Target, a DUF2470 domain-containing protein: MPHIFDEAALSGVLGHMNNDHADDNLLIARAFSPLADVISSEMTSFDGAAGQWHVITADGTEDVIRVPWPGGDITERREVRREIVALYDAACARLGVTARPHD

Starting binder, a nanobody: EVQLVESGGGVVQPGGSLRLSCAASGFTFDFVIMIWYRQAAGIERELIAAINLSGTIVYVDSVKGRFTISRDNSENTMYLQMNSLRAEDTGLYYCARLDRVIGRDGRTSYYKSWGQGTLVTVSS

This is the structural model for those sequences.
Amino acid sequence: MPHIFDEAALSGVLGHMNNDHADDNLLIARAFSPLADVISSEMTSFDGAAGQWHVITADGTEDVIRVPWPGGDITERREVRREIVALYDAACARLGVTARPHD
Amino acid sequence: EVQLVESGGGVVQPGGSLRLSCAASGFTFDFVIMIWYRQAAGIERELIAAINLSGTIVYVDSVKGRFTISRDNSENTMYLQMNSLRAEDTGLYYCARLDRVIGRDGRTSYYKSWGQGTLVTVSS
């Protein structure tokens, strides 16, 4: 049973990803979605097992994808940040894009 | 209460132009995901253009270069300028707001708030 985060954790992480890291969402979706030609990705939720994104493709298909955390199941908010950074790095590697440095 | 009202549809010849409006009430327009859809007879509603939370505008390939989204926050209205219209652009055009709904189990699902649609007919 994946951990369920409270609304404060959800709002904080989702707001940060969608307002400040929209390009990261797109890279993650393009790297891990089974759909071709993703042109938009917005993070909509997460739990202890995965992040979740709403995606739009160039031909107008939309879907919600779940991408498992690279490090496995988590229970703490700081682990969410770690796993999103890991997803971003993995997405960049898969797509051949140079990842930005992490602070 | 969220309300969305589309207008500006009509009959136009191929190659013509129309400007659709989506008047919104009940929410702050400039901080939501807004989407234009169209529905041809016998086909499911198809997404054609969107404004993301970041303010980035995306278009599907079939309309890219021909359609332009804009918005006027003082009038709380989104627009779709449609140029170089083709017969395949015929359909009922909807605007939508994408809502996040959290279920009792804490899981998130999607719900869309819709307008009633405005009809665009492209015929010679």

The site spans target strands carrying I39, S40, E42, T44, H54, I56 and E62, along with a neighbouring loop and helix. Numbering runs sequentially along each chain, without an antibody scheme. All structures and binding changes are computed, and none has been confirmed by measurement.

Each mutant alters the baseline, meaning the best binder so far. At first, that is the starting nanobody.

Q: Binder V58, in CDR2, rests against target I39 and S40. Is V58G beneficial, detrimental or neutral?

A: Detrimental, by prediction. The mutant has no reliable modelled placement on the target. Glycine has no side chain, so it probably gives up useful packing.

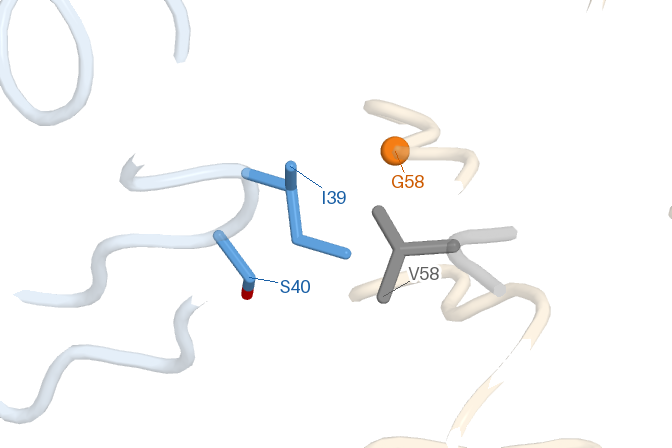
V58G beside target I39 and S40, with the old side chain in gray, the new residue in orange and the target's residues in blue. In every panel, a dashed line is a polar contact in that particular model; the text counts only contacts that most of the models share.

Q: If the same valine on target I39 and S40 were enlarged by V58Y, would the binder lose grip?

A: Yes, its grip is expected to loosen. Again no dependable pose emerges, but the ring may be too large for the space valine fills.

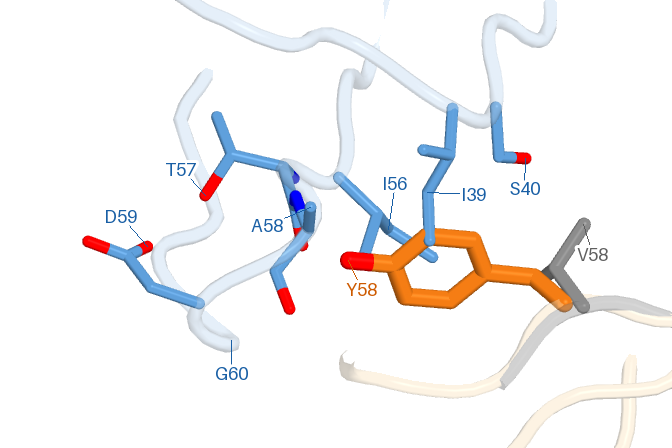
V58Y laid onto the baseline pose, near target I39, S40 and I56 through G60.

Q: Binder A50, in CDR2, only grazes target I56. How would binding shift with A50F?

A: It is predicted to weaken. The mutant's placement is uncertain, so crowding by the phenyl ring is only a plausible explanation.

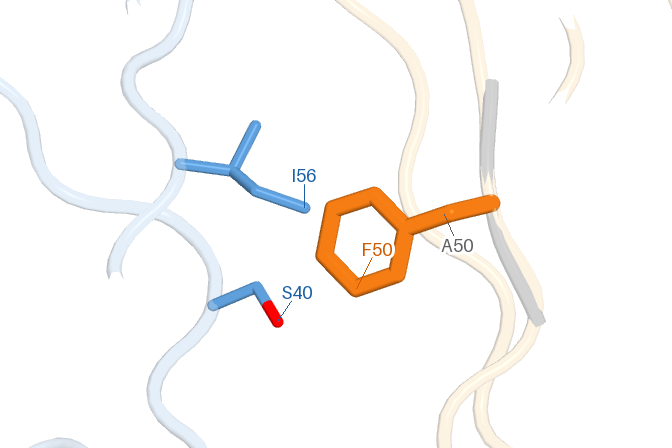
A50F laid onto the baseline pose, near target S40 and I56.

Q: Binder Y110, in CDR3, lies against target T44, H54 and V64. Which label fits Y110L: beneficial, detrimental or neutral?

A: Beneficial, with a large predicted gain, and Y110L enters the baseline. Leucine keeps the same partners, while binder V58 now also reaches target I56. The smaller hydrophobic side chain may let the nanobody settle better against the strands.

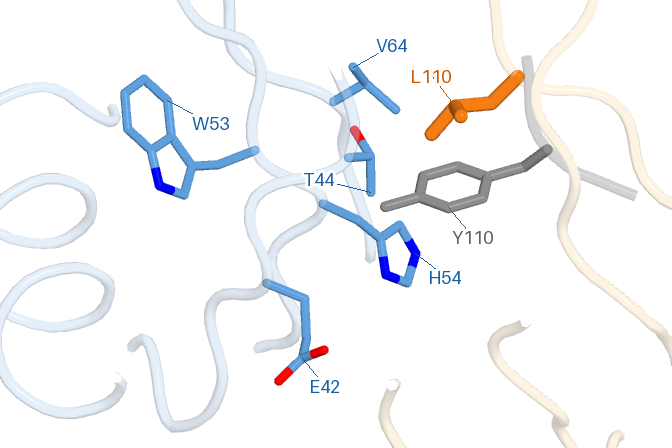
Y110L with target T44, H54 and V64 among its neighbours.

Q: Binder N52, in CDR2, hydrogen-bonds to target S40 and leans on E42. Would N52D tighten or loosen the grip?

A: The modelled grip loosens sharply, and no trustworthy pose remains. Aspartate is similar in size but lacks the amide's hydrogen-bond donor, and its negative charge probably repels target E42.

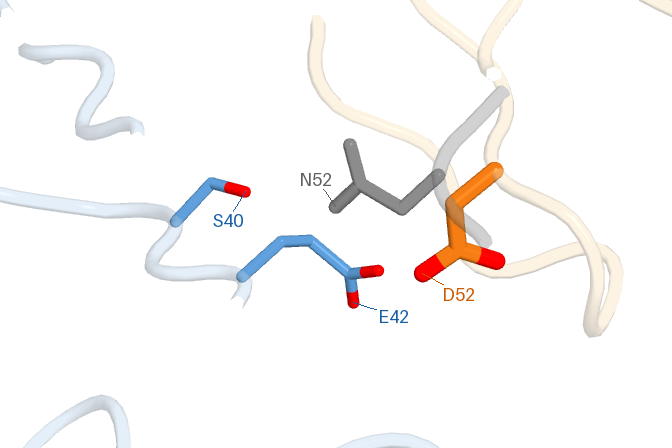
N52D laid onto the baseline pose, beside target S40 and E42.

Q: Binder L110 covers target T44, H54 and V64. How would binding respond to L110I?

A: It is expected to weaken. Isoleucine keeps target T44 and V64 but misses H54, and binder V58 loses target I56. Since leucine outranks both its isomer and tyrosine, shape seems to matter as well as size.

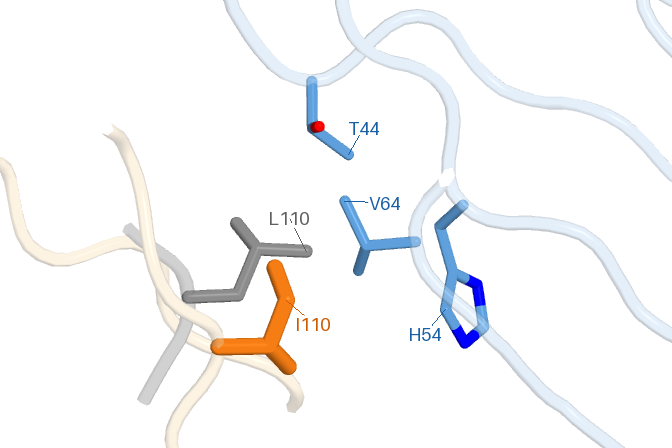
L110I beside target T44, H54 and V64.

Q: Binder D30, in CDR1, makes no lasting contact with the target. Is D30S beneficial, detrimental or neutral?

A: About neutral in the prediction, so the baseline keeps D30. Serine also stays clear of the target. Binder N52 gains a hydrogen bond to target E42 and binder V58 loses target I56, with no evident net effect.

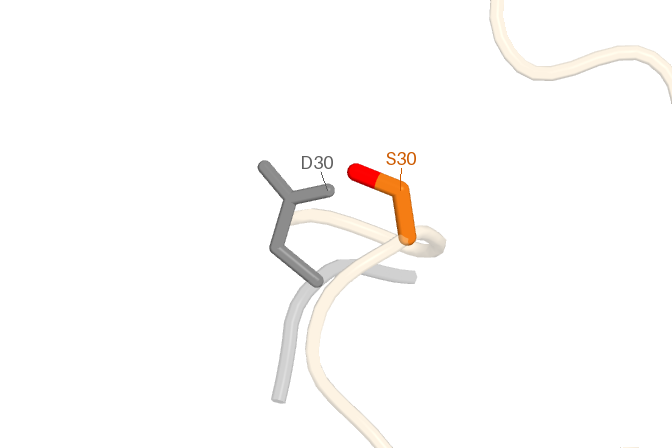
D30S with the baseline laid onto the mutant's pose, and no target residue near enough to draw.

Q: Binder V58 touches target I39, S40 and I56 in this baseline. What would V58M do to the grip?

A: It is predicted to loosen greatly, leaving no convincing pose. With glycine, tyrosine and methionine all falling short, this spot appears to suit a compact, branched side chain.

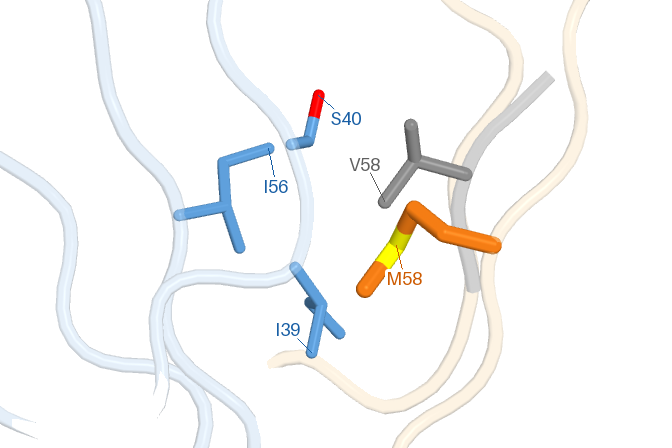
V58M beside target I39, S40 and I56.

Q: Binder L98, in CDR3, sits against target H54. How would binding shift with L98G?

A: Computed binding weakens. Glycine makes no consistent contact, and binder L110 loses target T44. L98 probably both covers the histidine and supports nearby CDR3 packing.

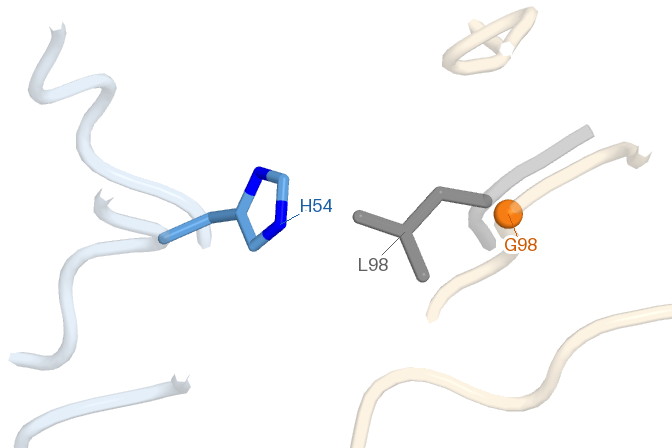
L98G beside target H54.

Q: Binder I33, in CDR1, only brushes target E42, T44 and H54. Would you call I33M beneficial, detrimental or neutral?

A: Beneficial, as modelled, and I33M joins the baseline. Methionine settles against target E42 and H54. Its longer reach apparently outweighs the losses elsewhere: the hydrogen bonds from binder N52 to target S40 and from the binder L53 backbone to target E42, and the contact of binder V58 with target I56.

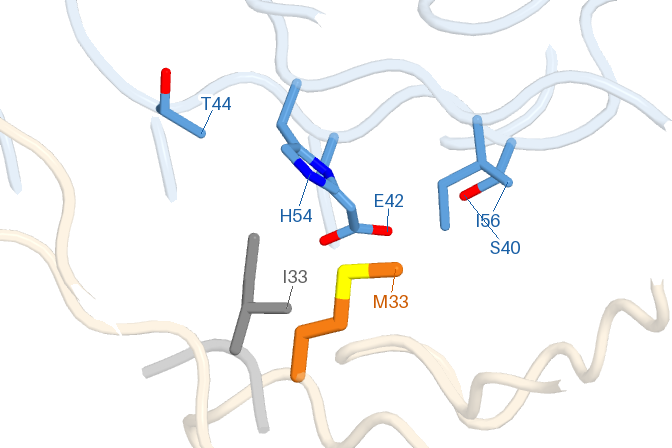
I33M among target S40, E42, T44, H54 and I56.

Q: Binder K112, in CDR3, forms a salt bridge with target E62. Would the grip change with K112N?

A: Yes, it is expected to loosen. Asparagine finds no steady partner, and a new contact between binder L53 and target E42 does not seem to make up for the missing charge pair.

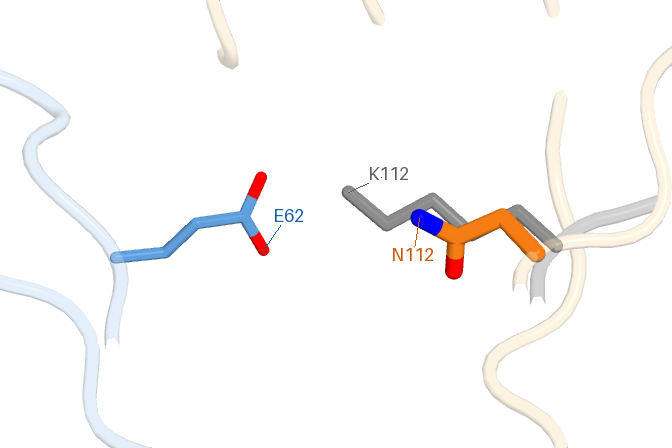
K112N beside target E62.

Q: Binder A50 still sits at the edge of contact with target I56. How would A50F shift binding now that the baseline carries Y110L and I33M?

A: Predicted binding weakens greatly. The ring does reach target S40 and I56, and binder L53 gains packing and a backbone hydrogen bond with target E42. However, binder V58 loses target S40, suggesting that the added bulk disturbs an existing fit.

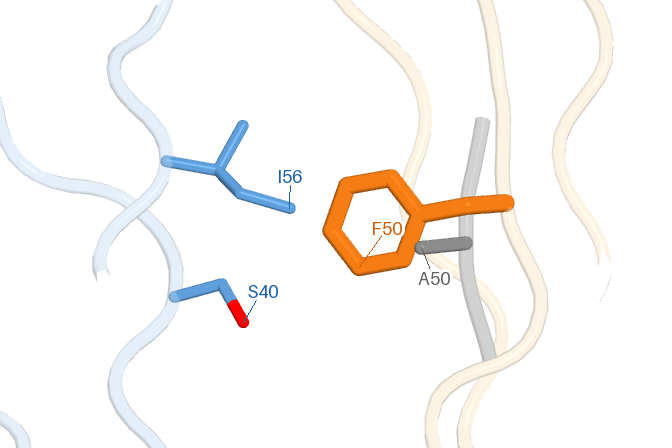
A50F beside target S40 and I56.

Q: Binder R100, in CDR3, makes a salt bridge with target E7 and lies against L14. Is R100I beneficial, detrimental or neutral?

A: Beneficial, by prediction, and R100I is carried forward. Isoleucine trades those partners for target T44. Binder I102 gains target L10, and binder L53 gains packing and a backbone hydrogen bond with target E42. A compact nonpolar residue may seat the loops well enough to outweigh the salt bridge.

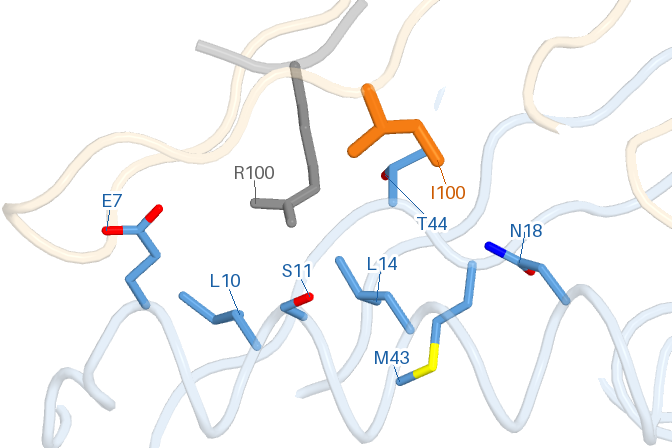
R100I with target E7, L10, L14 and T44 among its neighbours.

Q: Binder L53, in CDR2, touches target N18 and E42, with a backbone hydrogen bond to the latter. Would the L53D mutant lose grip?

A: Yes, its modelled grip loosens greatly. Aspartate holds no stable contact and the nanobody shifts. Binder V60 loses target D59, and binder T108 loses its hydrogen bond to the backbone of target T44. As with N52D, repulsion from target E42 is a likely cause.

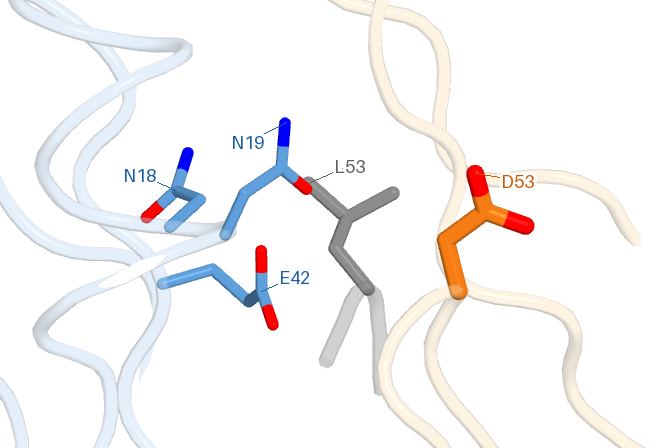
L53D beside target N18, N19 and E42.

Q: Binder I102, in CDR3, meets the target helix at E7, L10 and S11. How would binding shift with I102M?

A: It is predicted to weaken. Methionine keeps the same partners, though binder T108 loses its packing against target S45. These contacts do not clearly explain the decline.

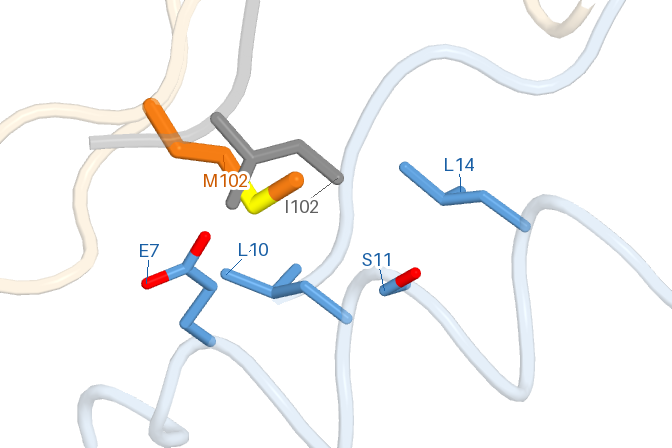
I102M beside target E7, L10, S11 and L14.

Q: Binder G106, in CDR3, skims target I4, F5 and L10. Which label fits G106N: beneficial, detrimental or neutral?

A: Roughly neutral, as computed, so the baseline keeps glycine. Asparagine touches target D6, but this contact at the rim of the site seems to add little.

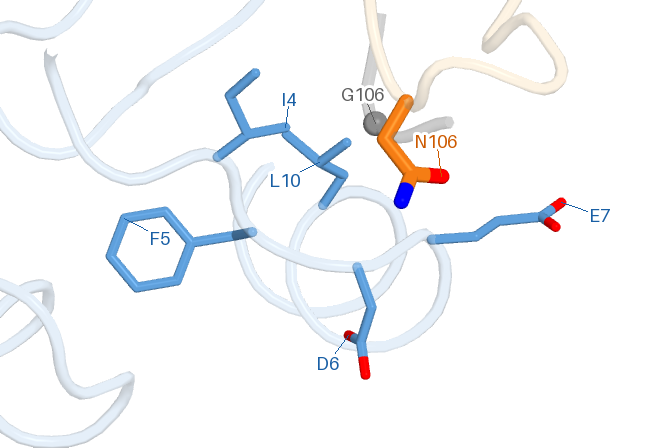
G106N near target I4, F5, D6, E7 and L10.

Q: Binder I100 rests on target T44. Would I100Y tighten or loosen the grip?

A: The predicted grip loosens sharply. Tyrosine keeps target T44 and adds a hydrogen bond to E42. Meanwhile, binder T108 gains packing against target T44 but loses L10 and S45, including the hydrogen bond to S45. The ring probably displaces part of CDR3, which fits isoleucine also outranking the long arginine.

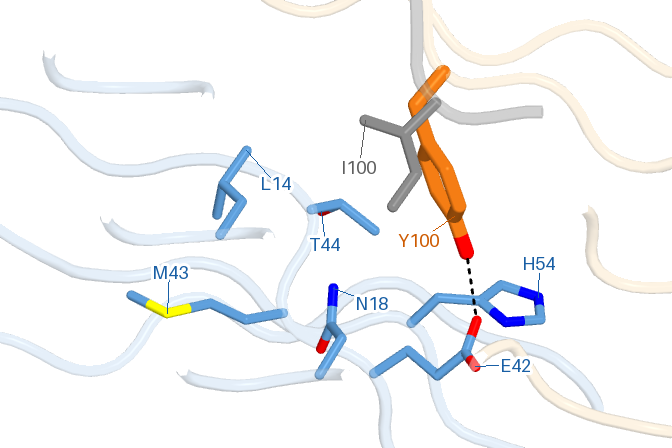
I100Y with target L14, E42, T44 and H54 among its neighbours.

The best design overall carries I33M, R100I and Y110L, and is predicted to bind far better than the start: EVQLVESGGGVVQPGGSLRLSCAASGFTFDFVMMIWYRQAAGIERELIAAINLSGTIVYVDSVKGRFTISRDNSENTMYLQMNSLRAEDTGLYYCARLDIVIGRDGRTSLYKSWGQGTLVTVSS

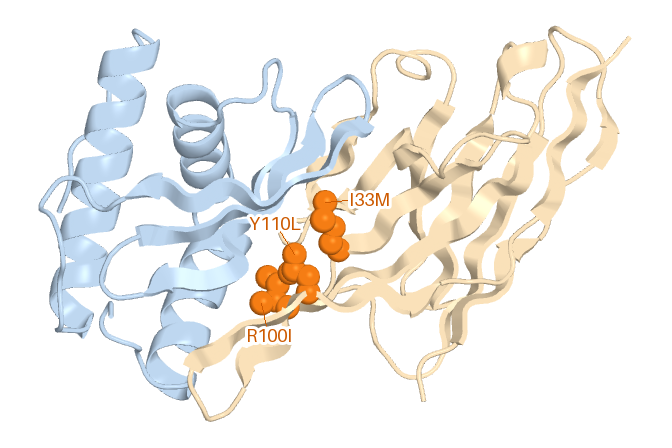
The final complex, with the target in pale blue, the binder in pale orange and the side chains changed by I33M, R100I and Y110L as orange spheres.

The predictions favor closely fitted nonpolar side chains across the target's strands. Leucine at binder position 110, over target T44 and H54, gives the largest modelled gain. It is joined by binder L98 on target H54, a compact I100 on target T44, and V58 on target I39 and S40. Flexible methionine is preferred to isoleucine at binder position 33, although its partners vary and it lies on target I56 in the final model. Against the target helix, binder I102 is favored over methionine.

Around this packing, the predictions favor a positive K112 opposite target E62, and uncharged N52 and L53 beside target E42. The final model also has hydrogen bonds from binder Y37 to target E62, from binder T108 to target T44 and S45, and between the backbones of binder D61 and target A58, though no mutant tests those binder positions directly.

On the binder, the predictions argue against aspartate at 52 or 53, aromatic rings at 50, 58, 100 or 110, methionine at 58, and glycine at 58 or 98. They favor side chains that fill the available space, and an added contact is no guarantee of a better fit.